# Mutating a nanobody against an archaeal NFACT domain

The target is an NFACT RNA-binding domain-containing protein from Archaea.

Target sequence: MKFREILTDRGTIIFAGRNARNNEELVKQARKEEEVFHTDAPGSPFVNIKGKVCREDLKKAAIFCAAYSKDWKKNKSDIVVHRFKGKDIYKDTGMKIGTFGVKKLKSIKVKKKDIQEFLKRWEVI

Starting nanobody, numbered sequentially along the chain: EVQLVESGGGLVQPGGSLRLSCAASGFTLSEYVLSWVRQAPGKGLEWIGRISDAGFTKYNPSLKSLVTISRDNSKNTLYLQMNSLRAEDTATYYCARSDVILGQGGPNPLAGLKYWGQGTTVTVSS

Every structure and outcome here is a computed prediction, not a measurement.

## F56D

Problem: The starting nanobody is our first template, meaning the best design so far. Its CDR2 residue F56 lies against target V80, S107 and K109. Can aspartate replace the ring?

Solution: The mutation is predicted to be damaging, and the template stays. D56 only grazes target V80. A short carboxylate probably cannot cover this surface as a ring does, even with a lysine nearby.

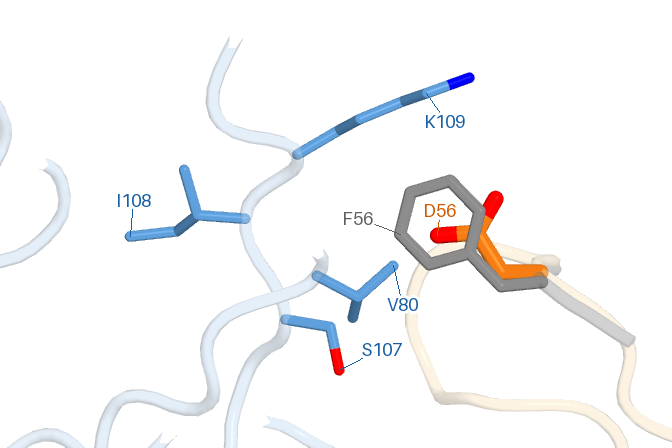
F56D beside target V80, S107 and K109, with the old side chain gray, the new one orange and target residues blue. These views use one predicted model apiece and draw its polar contacts as dashes; the text follows the consensus of the predictions, so the two can differ.

## R50M/K58H/K114N

Problem: In CDR2, R50 and K58 both form salt bridges with target D40, while K114 in CDR3 brushes target Y90 and D92. What follows from replacing all three?

Solution: The variant is far inferior by the score and is dropped. None of the new residues holds a steady target contact. Losing the charge pairing around D40 is the likeliest cause, though the mutations are not tested separately.

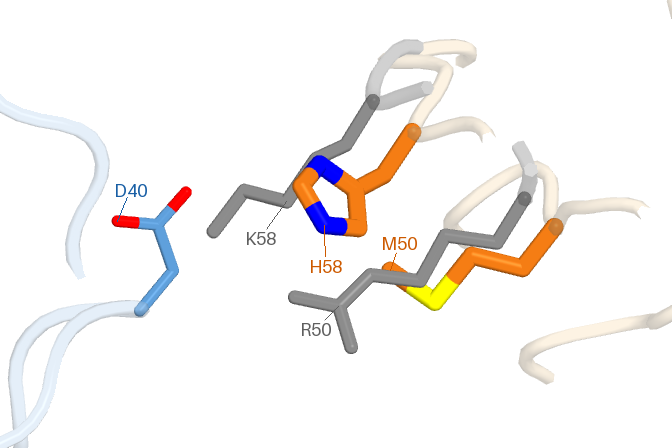
R50M and K58H beside target D40.

## V100G

Problem: V100 in CDR3 shares a backbone hydrogen bond with target V102 and rests against target L105. Does its side chain matter here?

Solution: Glycine is predicted to be tolerated, but brings no gain, so valine stays. The L105 contact disappears, while the backbone bond survives and apparently suffices in this template.

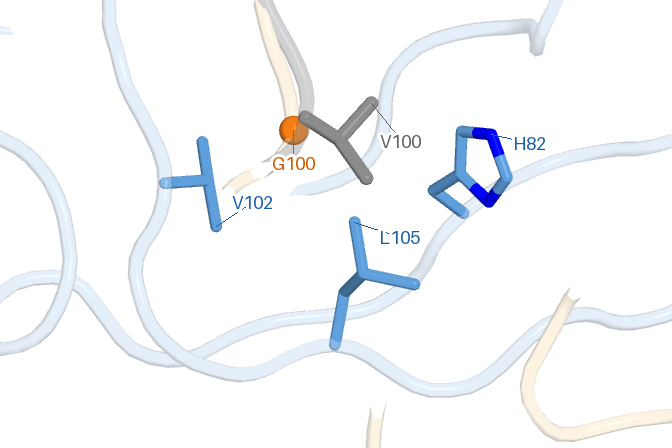
V100G near target H82, V102 and L105.

## K58N/D99Y/G105L

Problem: Binder K58 pairs with target D40. In CDR3, D99 hydrogen-bonds to target Y90 and leans on Y90 and K103, while G105 skims target P42. How do three uncharged replacements fare?

Solution: The predicted effect is neutral, leaving the template unchanged. N58 hydrogen-bonds to target D40, Y99 keeps the packing without the hydrogen bond, and L105 lightly touches target P42 and K96. Similar contacts may be standing in for the old ones.

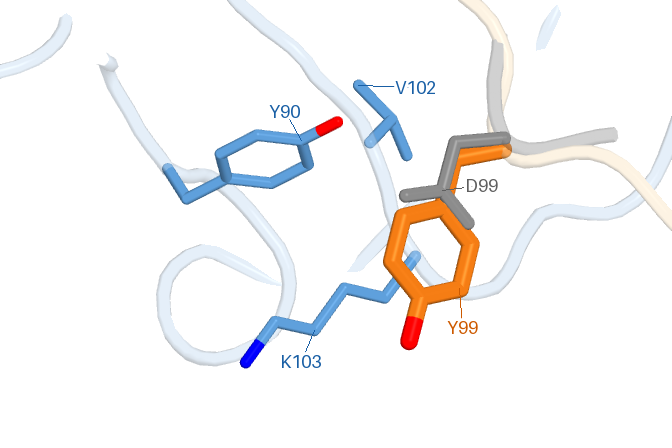
D99Y beside target Y90, V102 and K103.

## L102V

Problem: L102 in CDR3 nestles among target H38, H82, F84 and V102, its backbone bonded to target F100. What does a shorter side chain do?

Solution: The variant ties with the template in silico, and leucine remains. Valine keeps the backbone bond and trades packing against target H82 and F84 for F46 and F100. This largely aromatic site seems to accept either aliphatic shape.

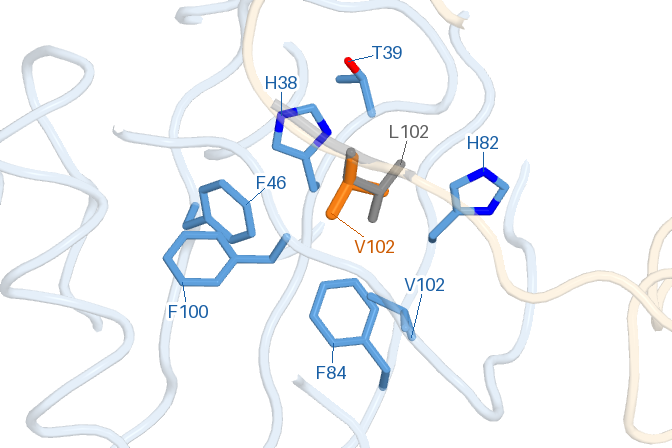
L102V among target H38, F46, H82, F84, F100 and V102.

## S52K/K114R

Problem: S52 in CDR2 only just reaches target S107, and binder K114 is similarly loose against target Y90 and D92. What happens with lysine at 52 and arginine at 114?

Solution: The pair is computed to be strongly unfavorable and is discarded. K52 forms a salt bridge with target D40 and a hydrogen bond with target H82, but R114 has no lasting contact and binder A54 leaves target S107. The contacts do not readily explain so large a drop. Perhaps lysine crowds a site already served by binder R50 and K58.

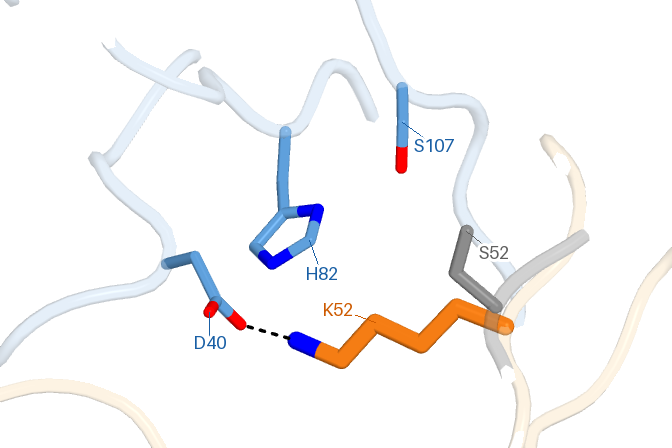
S52K with target D40, H82 and S107.

## G106P

Problem: G106 in CDR3 makes glancing contact with target P42. What comes of exchanging the most flexible residue for the most constrained?

Solution: The variant outperforms the template in silico and replaces it. P106 still only grazes target P42, and binder L102 loses its packing against target H82, so contacts do not explain the gain. Proline may hold the loop nearer its bound shape.

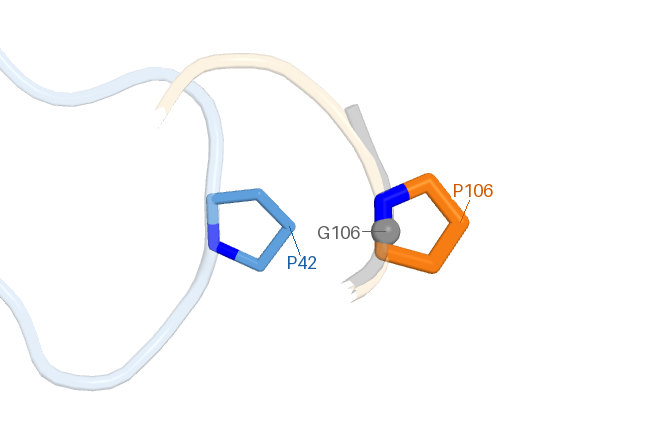
G106P next to target P42.

## Q104D

Problem: Q104 in CDR3 rests on A20, in a target helix. How does a shorter, acidic residue compare?

Solution: It is about level by the score and is not adopted. D104 brushes target A20, P42, G43, S44 and T99, suggesting that close packing against A20 contributes little.

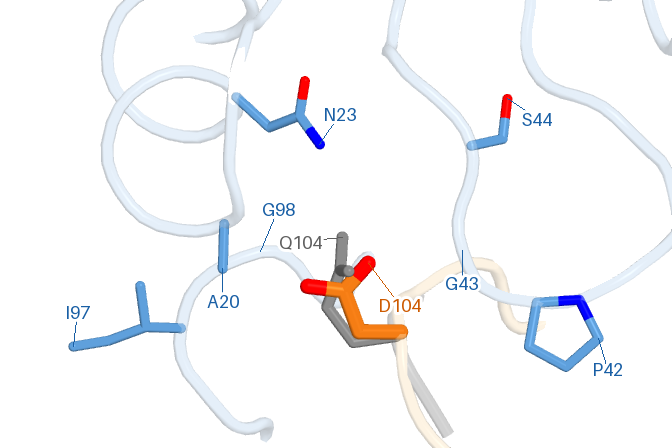
Q104D near target A20, P42, G43 and S44.

## Y32G

Problem: Y32 in CDR1 lies against target K104. What if its side chain is removed?

Solution: The predicted effect is negative, so tyrosine stays. G32 makes no stable contact, binder E31 loses its salt bridge with target K104, and binder D53 comes off target L105, although binder D99 gains target V102. The ring probably helps position its neighbors as well as covering the lysine.

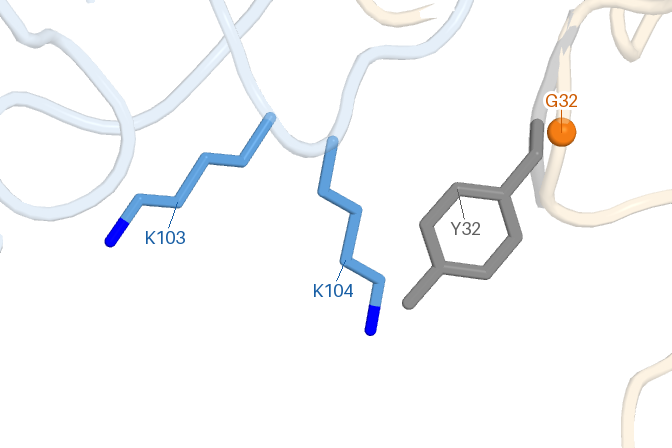
Y32G beside target K103 and K104.

## D53Y/Q104D/G105E

Problem: D53 in CDR2 lies along target L105, K106 and S107, hydrogen-bonding to the last. Binder Q104 meets target A20, and G105 skims target P42. What is the net result of mutating all three?

Solution: The combination is predicted to be advantageous and becomes the template. E105 forms a salt bridge with target K96, and binder P106 settles onto target P42. Y53 loses steady contact, and D104 touches only lightly. Since Q104D alone is neutral, the new charge pair is a plausible source of the gain, though no variant isolates it.

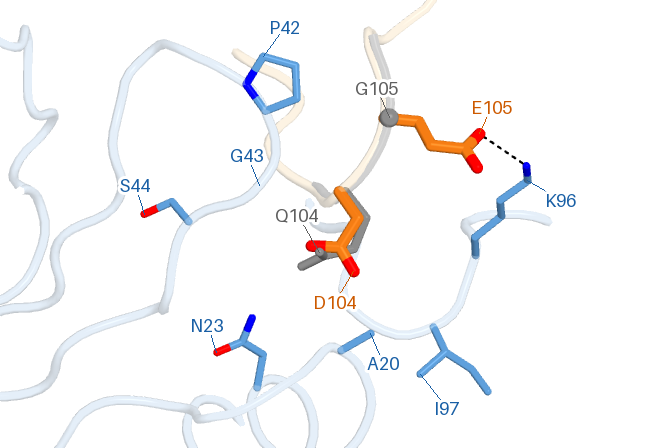
Q104D and G105E near target A20, P42 and K96.

## S52D/Y53I

Problem: Binder S52 scarcely reaches target S107, and Y53 has no steady partner. How do aspartate and isoleucine fare here?

Solution: This variant is superior by the score, and both mutations carry forward. D52 hydrogen-bonds to the backbone and side chain of target S107 and contacts L105 and K106. I53 lies along target K104 to K106, bonding backbone to backbone with L105. Binder V33, A54 and K58 also gain packing, while E31 loses its salt bridge with target K104. Together the mutations seem to seat CDR2 more closely.

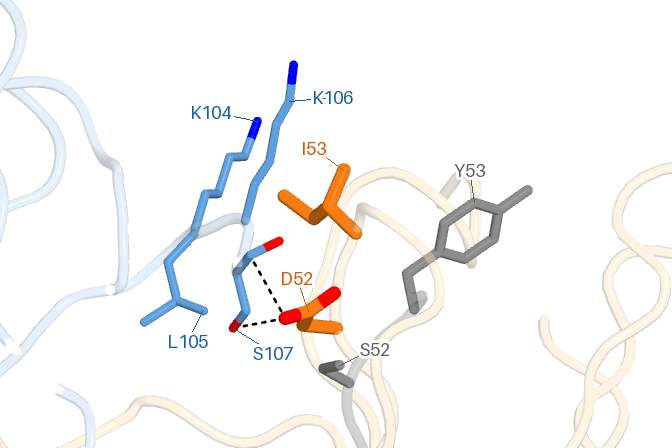
S52D and Y53I along target K104, L105, K106 and S107.

## V100G in the current template

Problem: Binder V100 still bonds to the backbone of target V102 and touches target L105. Does glycine give the same answer as before?

Solution: This time it is predicted to be severely damaging, and valine is retained. G100 keeps its backbone bond but loses target L105. Binder I53 also loses its backbone bond to L105, while D52 and K58 lose packing against target K106 and D40, respectively. Valine may now support the rearranged CDR2 contacts, so tolerance in one template need not transfer to another.

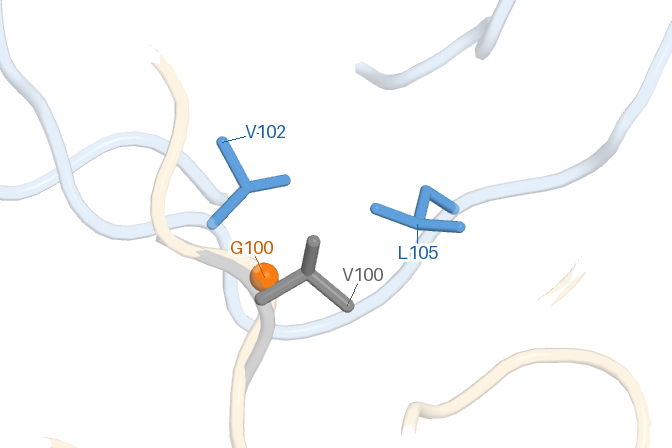
V100G beside target V102 and L105.

## F56Y

Problem: Binder F56 now covers target V80 and S107. Does adding a hydroxyl change anything?

Solution: The mutation is computed to be neutral, and the template stands. Y56 touches the same residues. Set beside F56D, this suggests that the ring is what counts.

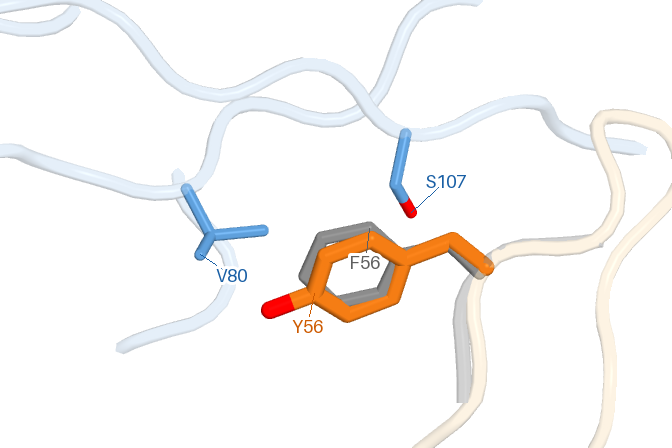
F56Y against target V80 and S107.

## V33M/D99W/I101Y

Problem: V33 in CDR1 touches target L105. In CDR3, D99 engages target Y90 and K103, and I101 skirts target Y90, M95 and T99 to G101. What do three larger residues do?

Solution: The variant underperforms in silico and is set aside. M33 spans target K103 to L105, and W99 keeps its packing but loses the hydrogen bond to target Y90. Y101 bonds to Y90 instead and meets target M95 and G101. The added contacts leave the decline unexplained, although the combined bulk may strain the loops.

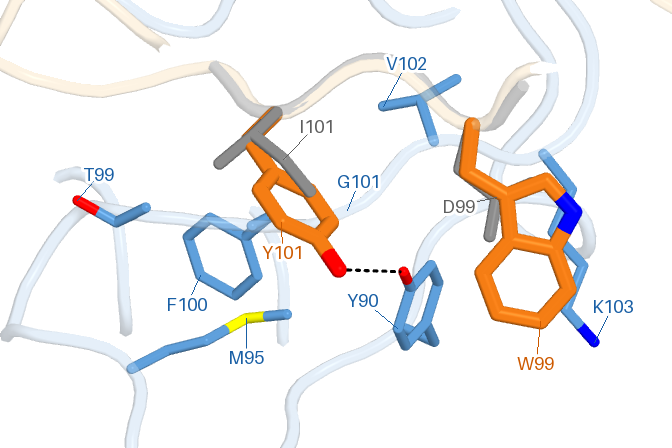
D99W and I101Y near target Y90, M95, G101 and K103.

## E31D/I53Y/L102Y

Problem: E31 in CDR1 grazes target K104, binder I53 follows target K104 to K106, and binder L102 sits among target H38, H82, F84 and V102. What about a shorter acid and two tyrosines?

Solution: The predicted effect is strongly negative, so the template is kept. D31 rests on target K104, and Y102 adds contact with target F46 and a hydrogen bond to H82. However, Y53 retains only target K106, and binder D52 loses its packing and its bond to the target S107 backbone. Disruption of CDR2 is a likely cause, though the other mutations may contribute.

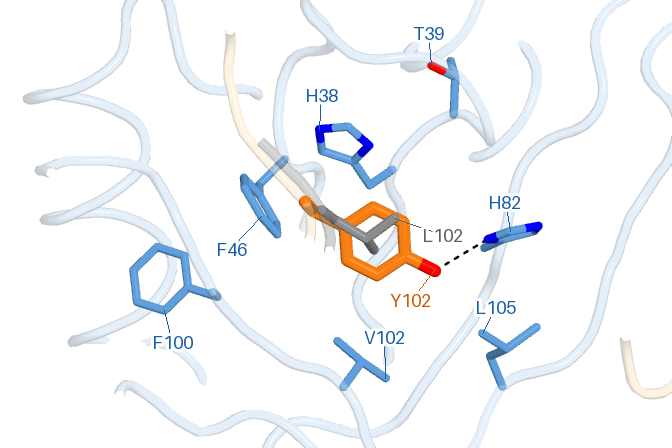
L102Y among target H38, F46, H82, F100 and V102.

## What this target wants from a binder

The best design carries S52D/D53I/Q104D/G105E/G106P. It is far superior to the start by the score, and its interface is predicted with confidence.

Final sequence: EVQLVESGGGLVQPGGSLRLSCAASGFTLSEYVLSWVRQAPGKGLEWIGRIDIAGFTKYNPSLKSLVTISRDNSKNTLYLQMNSLRAEDTATYYCARSDVILGDEPPNPLAGLKYWGQGTTVTVSS

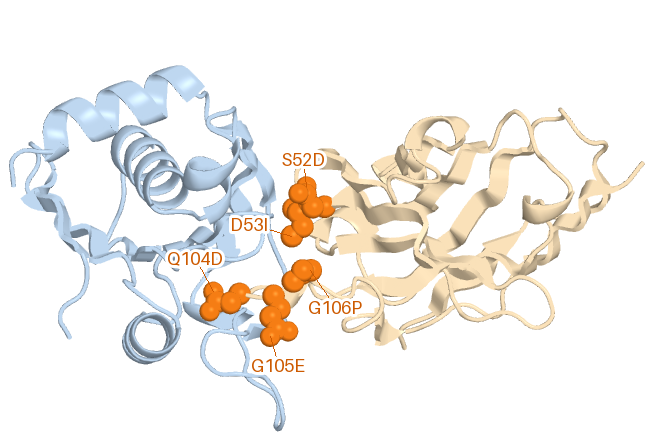
The final complex, with the target pale blue, the binder pale orange and side chains that differ from the start as orange spheres.

In CDR2, the predictions favor aspartate at 52 with isoleucine at 53, following target K104 to S107, and an aromatic ring at 56 over target V80. They also favor positive residues at 50 and 58 facing target D40, although asparagine at 58 is tolerated in one combination. In CDR1, they favor keeping Y32 against target K104.

In CDR3, they favor backbone hydrogen bonds from 100, 102 and 103 to target V102, F100 and G43. The preferred side chains are valine at 100, an aliphatic residue at 102, proline at 106 and probably glutamate at 105, opposite target K96.

The predictions disfavor aspartate at 56, glycine at 32 and, in the final template, glycine at 100. Lysine at 52 and combined bulk at 33, 99 and 101 are also suspect, as is pairing tyrosines at 53 and 102, though each is tested only in combination. Extra contacts alone do not ensure stronger predicted binding.